Fitting a nanobody to a bacteriophage head-tail adaptor

The surface in question belongs to a bacteriophage head-tail adaptor from Bacteroides. It is mostly beta strand with a little loop, and it mixes oily and aromatic side chains with charged ones. The binder is a nanobody, whose three recognition loops are called CDR1, CDR2 and CDR3.

The target, possibly one domain of the full protein: MRAALLREFIIIYRYENIQSETGQITKEKKEIALLRAYRLKSTGQNKEVAKELFDSQSIVFQIRYFPDIQDSDIISYKDTEYKITFIDENIWDRTLKITVQKINK

The starting nanobody: QVQLVESGGGLVQAGGSLKVSCAASGRAVSLYLMAWFRQAPGKEREFVSGIGFEGTTYYADSVKGRFTISRDNTKNTVSLQMDSLKPEDTAVYYCAAARYYRGDYSSADDYDYWGQGTQVTVSS

In silico complex, binder last:
Amino acid sequence: MRAALLREFIIIYRYENIQSETGQITKEKKEIALLRAYRLKSTGQNKEVAKELFDSQSIVFQIRYFPDIQDSDIISYKDTEYKITFIDENIWDRTLKITVQKINK
Amino acid sequence: QVQLVESGGGLVQAGGSLKVSCAASGRAVSLYLMAWFRQAPGKEREFVSGIGFEGTTYYADSVKGRFTISRDNTKNTVSLQMDSLKPEDTAVYYCAAARYYRGDYSSADDYDYWGQGTQVTVSS
């Protein structure tokens, strides 16, 4: 994948258990990585997929291979948080396609 | 790969101030978890301060309220402003970078790229 196509930035966040000085366990959201990404165009090539599977708030990002990504991680893009719904690895070009869906509050 | 060079160390009187800077080359500092560590003679290297990808700052308890970390993406530098310096702050200060958070931003083992250090000496 050409570096010139990686025009976007995403941040990967992860919740971690933190033990306080009193032994209490809390969860903190940690900044895992800032990655360059290519935002793939939402496409009608998913035309035969049921409409309920595709939300206008869904985005597909293509990134270079990043082995520490977890499907429970949160993606931040332009100050908006997204949950990961699918991770597709392309072994041939060493990339990941990450399908994300906006977290509605 | 990123390369890091520290500068700004020197001799300063107790109670004084000093700013150390870390110049990065090869890659933008904003792509890294950046940190300052220090090592006094006869002691282990210890965490001082860090700055995350979106600019969240972290401090060791011993320096909170006295030290301020900042990042300048235009100059591609990370700086540590050190105020109210004490003789106990005497150490070699190292700039460190990690491409990814690995579970403990205060652990030196989690950082892959290191500068050669700059000496800070605080006299009484």

Every structure and outcome here is a computer prediction, and none comes from an experiment. Numbering is sequential along each chain, with no antibody scheme. Each mutant is made from and compared with the working design, the best so far. At first that is the starting nanobody, which has no reliable placement on the target.

Problem: Does Y105->Q in CDR3 make the modelled binder stickier?

Solution: No, it is predicted to be less sticky. An aromatic ring gives way to a flexible amide, but neither version docks convincingly, so contacts cannot explain the loss.

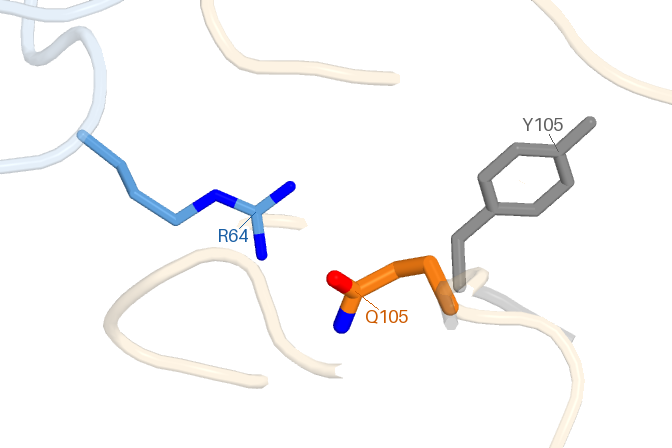
Y105->Q near target R64, with the old binder laid onto the new pose, the old side chain gray, the new one orange and target residues blue. Throughout, dashed lines are the polar contacts of just the one model drawn; only those that persist from model to model count as bonds in the text.

Problem: Would S30->I with L31->V in CDR1 make predicted binding worse or better?

Solution: Neither. One position becomes oilier and its neighbor smaller, while the placement stays uncertain. The pair is not kept.

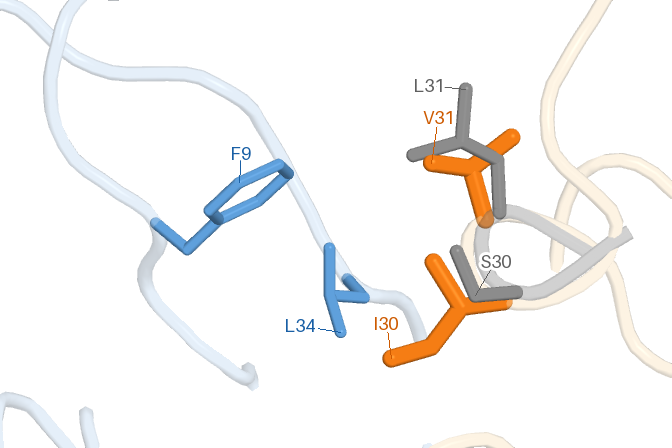
S30->I and L31->V with target F9 and L34.

Problem: Does F53->P in CDR2 improve or worsen computed binding?

Solution: It worsens it. Proline removes the aromatic ring and restricts the backbone. Either could matter, and there is no dependable pose to tell them apart.

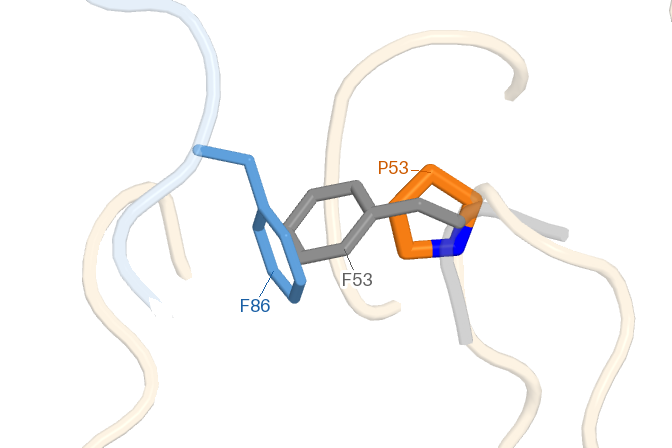
F53->P near target F86, with the old binder overlaid on the new pose.

Problem: Does predicted binding survive F53->H intact?

Solution: No, it weakens. Histidine keeps a flat ring, but a smaller and more polar one. That hints that a ring alone is not enough, though the contacts remain unknown.

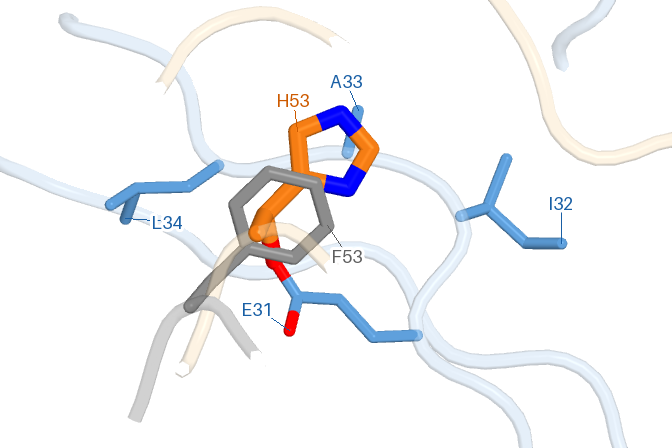
F53->H beside target E31, I32, A33 and L34.

Problem: Should we expect a mutant with F53->W in CDR2 and Y100->L in CDR3 to bind worse than the working design?

Solution: Yes, it is predicted to be worse. One aromatic side chain grows and another becomes aliphatic. With simultaneous substitutions and no settled placement, neither can take the blame alone.

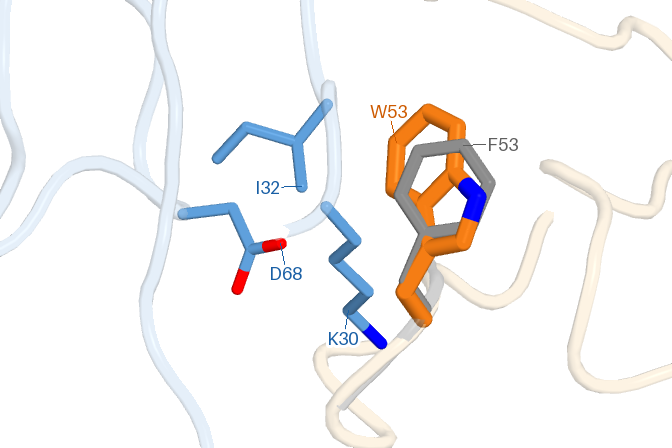
F53->W near target K30, I32 and D68, with the old binder overlaid on the new pose.

Problem: Can F53->Q be regarded as beneficial for modelled binding?

Solution: No, it is detrimental. Glutamine puts a polar amide in place of an oily ring. The docking is still unresolved, but phenylalanine has outperformed each single replacement so far.

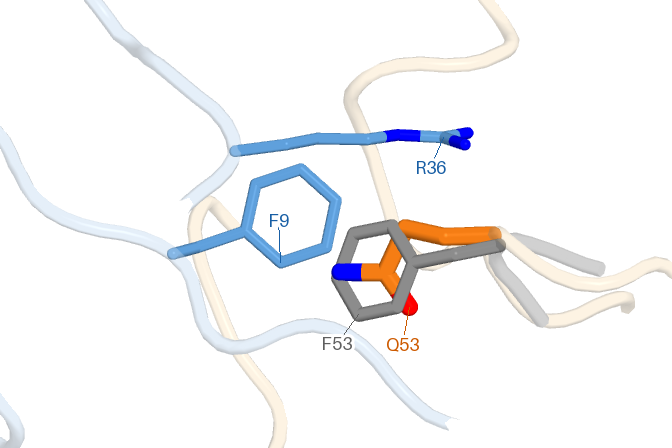
F53->Q near target F9 and R36, with the old binder overlaid on the new pose.

Problem: Is E54->L in CDR2 predicted to make the binder stickier?

Solution: Yes, far stickier, and this mutant becomes the working design. A credible pose now appears, with binder L54 resting against target I11, Y13, E31 and S76 and its backbone hydrogen bonding to E31. Leucine plausibly suits the oily surfaces of I11 and Y13, where the old glutamate would have to bury a negative charge beside another on target E31.

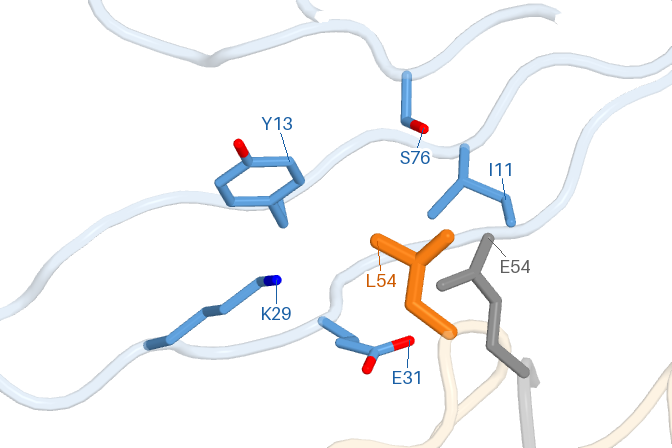
E54->L among target I11, Y13, K29, E31 and S76.

Problem: Hypothetically, would S106->Y in CDR3 make binding worse or better?

Solution: Better, by prediction, and it is carried forward. The serine has no consistent contact with the target, whereas the tyrosine hydrogen bonds to target E28. Both carry a hydroxyl, so the likely advantage is reach: the ring holds that group much farther from the backbone.

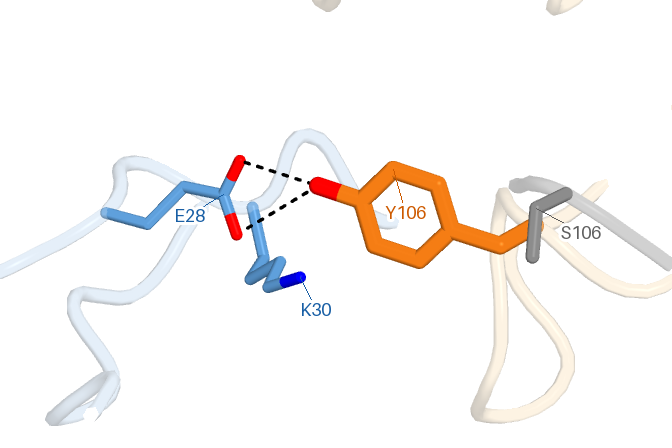
S106->Y with target E28 and K30.

Problem: Do T56->E in CDR2 and Y105->E in CDR3 together improve or worsen predicted binding?

Solution: They worsen it greatly. In the working design, binder T56 lies against target E31 and hydrogen bonds to it through both backbone and side chain. Binder Y105 leans on target K30 and hydrogen bonds to the backbone of E31. The mutant has no reliable placement. Added negative charge around E31 is a plausible cause, though the two substitutions cannot be separated.

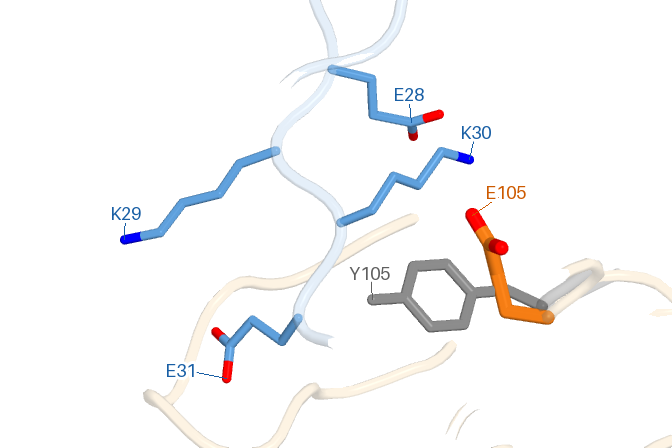
Y105->E near target E28, K29, K30 and E31, with the mutant overlaid on the earlier pose.

Problem: Does modelled binding survive L54->P in CDR2 and Y100->N in CDR3 intact?

Solution: No, it weakens sharply, and the docking becomes uncertain. Proline lacks both the reach that takes binder L54 to target I11 and Y13 and a backbone NH for hydrogen bonding. Asparagine is a small, polar stand-in for binder Y100, which lies against target A33, L35 and F66. Either substitution, or both, could be responsible.

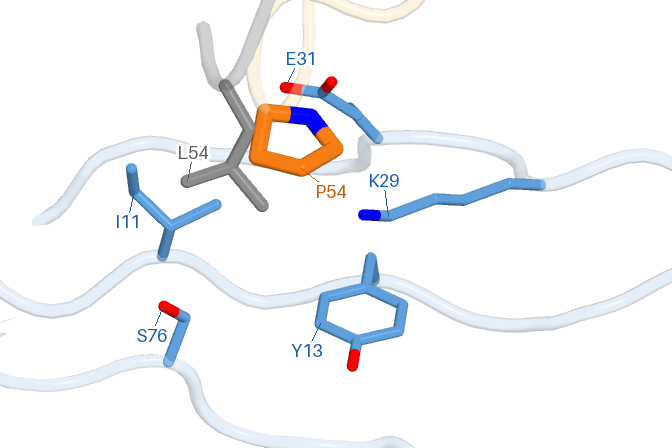
L54->P near target I11, Y13, E31 and S76, with the mutant overlaid on the earlier pose.

Problem: Should we expect a mutant with L54->M and G55->L in CDR2 to bind worse than the working design?

Solution: No, it is predicted to bind better, and both substitutions join the working design. Methionine keeps the leucine's contacts with target I11, Y13, E31 and S76, backbone hydrogen bond included, and also reaches target K29. Binder position 55 only grazes E31, before and after. The longer, more flexible methionine is a tempting explanation, but replacing glycine may also steady the loop, so the credit belongs to the pair.

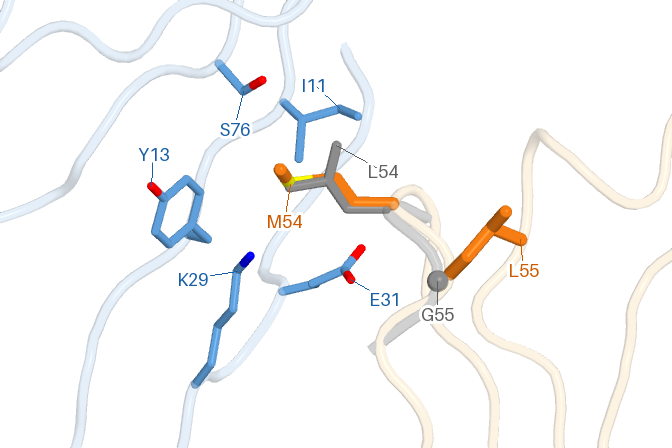
L54->M and G55->L with target I11, Y13, K29, E31 and S76.

Problem: Can Y58->R in CDR2 be counted as beneficial for predicted binding?

Solution: No, it is detrimental. The tyrosine rests on target E28 and hydrogen bonds to the backbone of target K29. Arginine keeps that bond and forms a salt bridge with E28, which sounds attractive. However, binder M54 loses target S76, and binder T56 loses its packing and backbone hydrogen bond with target E31. The charge pair seems to come at the expense of the loop's overall fit.

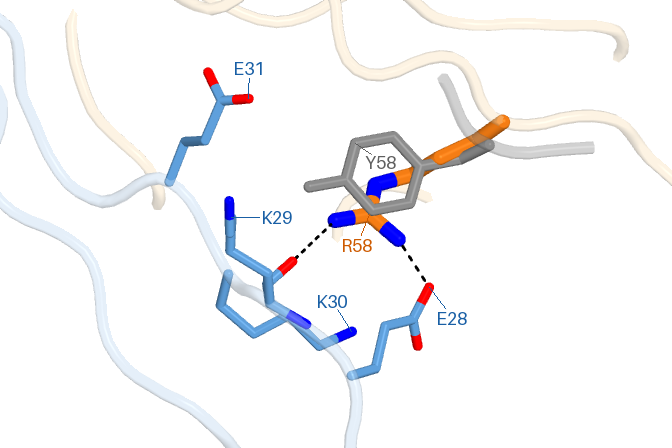
Y58->R beside target E28, K29, K30 and E31.

Problem: Does F53->N in CDR2 make the modelled binder stickier?

Solution: No, it is predicted to be far less sticky. In the working design, binder F53 nestles against target I11, E31, A33 and L34, and its backbone hydrogen bonds to E31. With asparagine no convincing pose remains, probably because a short polar side chain covers this largely oily patch poorly.

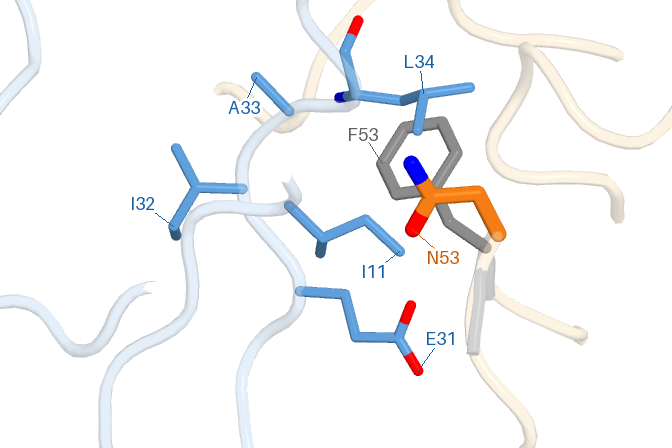
F53->N near target I11, E31, A33 and L34, with the mutant overlaid on the earlier pose.

Problem: Would F53->L make computed binding worse or better?

Solution: Much worse, and the binder again loses its defined placement. Leucine is hydrophobic, so oiliness alone appears insufficient. The patch formed by target I11, A33 and L34 seems to favor the size and flat face of phenylalanine too.

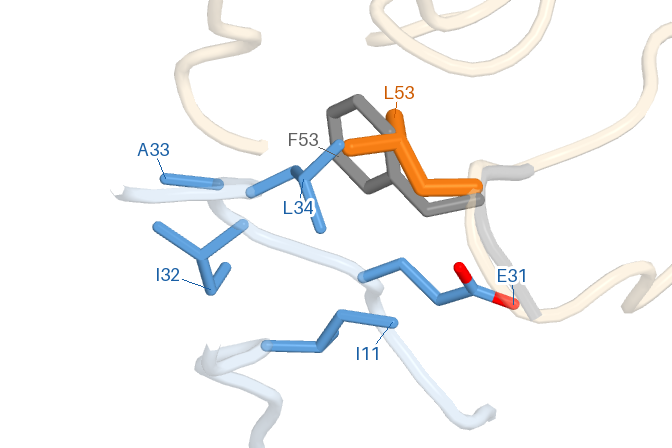
F53->L near target I11, E31, A33 and L34, with the mutant overlaid on the earlier pose.

Problem: Do G52->F in CDR2 and R99->K in CDR3 improve or worsen predicted binding?

Solution: They worsen it. The new ring presses on target E31, which the glycine only brushes, while binder position 99 trades a faint contact with target L34 for one with A33. Elsewhere, binder L31 gains target L34, and binder Y58 gains a hydrogen bond to target K30. But binder F53 exchanges target I11 for I32, and binder M54 loses target Y13 and K29. Bulk at position 52 may push its neighbors out of place, although the lysine's share is unknown.

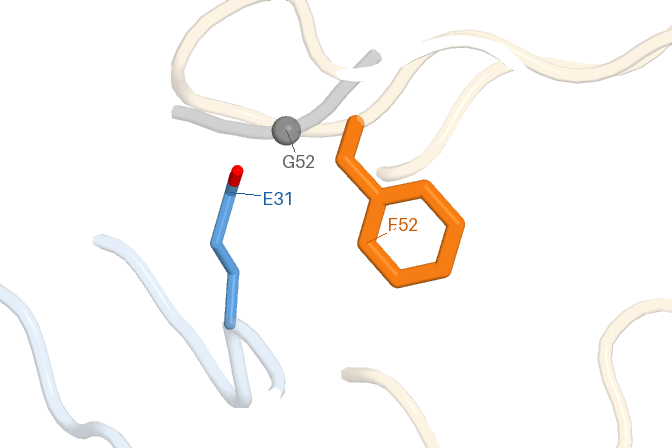
G52->F beside target E31.

Problem: Does computed binding survive L33->R in the binder's CDR1 intact?

Solution: No, it weakens greatly, leaving no trustworthy pose. The leucine only skims target E31, so direct contacts do not explain a loss this large. Arginine might look like a partner for that glutamate, but perhaps its length and charge disturb the neighboring loops.

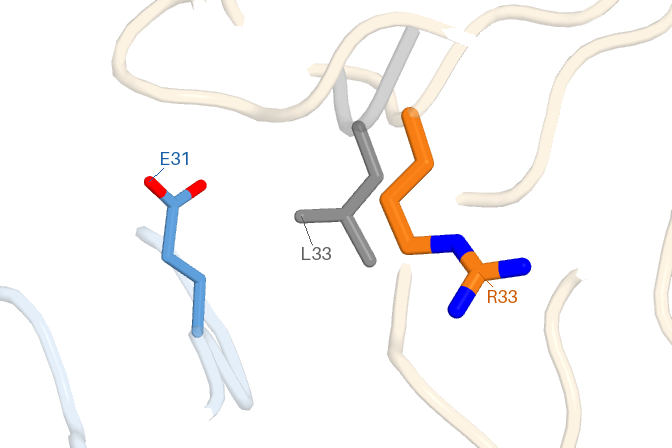
L33->R near target E31, with the mutant overlaid on the earlier pose.

Problem: Should we expect a mutant with M54->L and Y58->R in CDR2 to bind worse than the working design?

Solution: Yes, it is predicted to be worse. Leucine gives up the methionine's contact with target K29, while arginine again forms a salt bridge with target E28 and keeps the bond to the K29 backbone. Binder L31 picks up target F9, but binder T56 no longer lies against target E31, and binder Y101 loses its packing and hydrogen bond with target E16. Since Y58->R is unfavorable alone, this mutant does not show what M54->L costs.

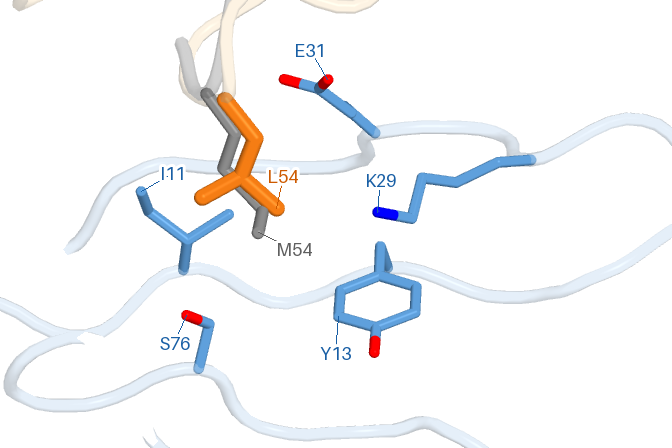
M54->L among target I11, Y13, K29, E31 and S76.

The best design overall carries E54->M, G55->L and S106->Y. It is predicted to bind far better than the starting nanobody, with moderate confidence in the modelled interface.

Its sequence: QVQLVESGGGLVQAGGSLKVSCAASGRAVSLYLMAWFRQAPGKEREFVSGIGFMLTTYYADSVKGRFTISRDNTKNTVSLQMDSLKPEDTAVYYCAAARYYRGDYYSADDYDYWGQGTQVTVSS

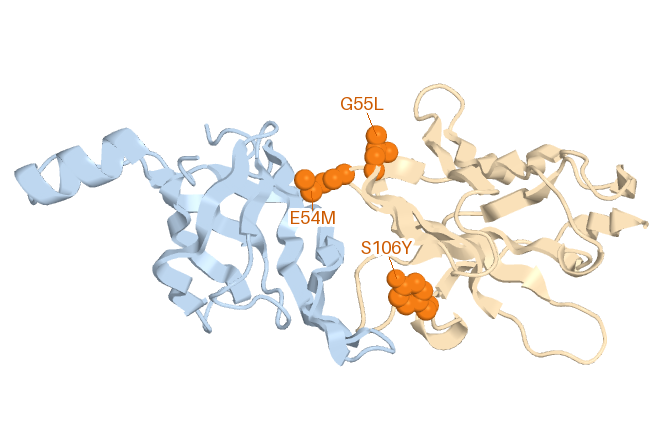
The whole final complex, with the target pale blue, the binder pale orange and the side chains that differ from the start as orange spheres.

What this target wants, according to the predictions, is a binder that lays hydrophobic side chains over its I11, Y13, A33 and L34 and hydrogen bonds along its strand from E28 to I32. CDR2 carries much of that interface. The predictions favor phenylalanine at binder position 53 and an oily side chain at 54, either leucine or, better, methionine paired with L55. They retain the small, hydroxyl-bearing T56 against target E31 and prefer tyrosine to arginine at 58.

In CDR3, the favored design uses tyrosines, which offer both a ring and a hydroxyl. Binder Y100 covers target A33 and F66. Binder Y101 meets target E16, K30 and I32, pairing backbone to backbone with I32. Binder Y105 spans target K30 and the E31 backbone, and binder Y106 reaches target E28.

The predictions disfavor glutamate at binder position 54, arginine at 33 or 58, and every tested replacement of F53. Paired substitutions also suggest, less directly, avoiding bulk at 52, proline at 54 and further acidic side chains near target E31. A new salt bridge or extra contact is not favored here when the surrounding fit loosens with it.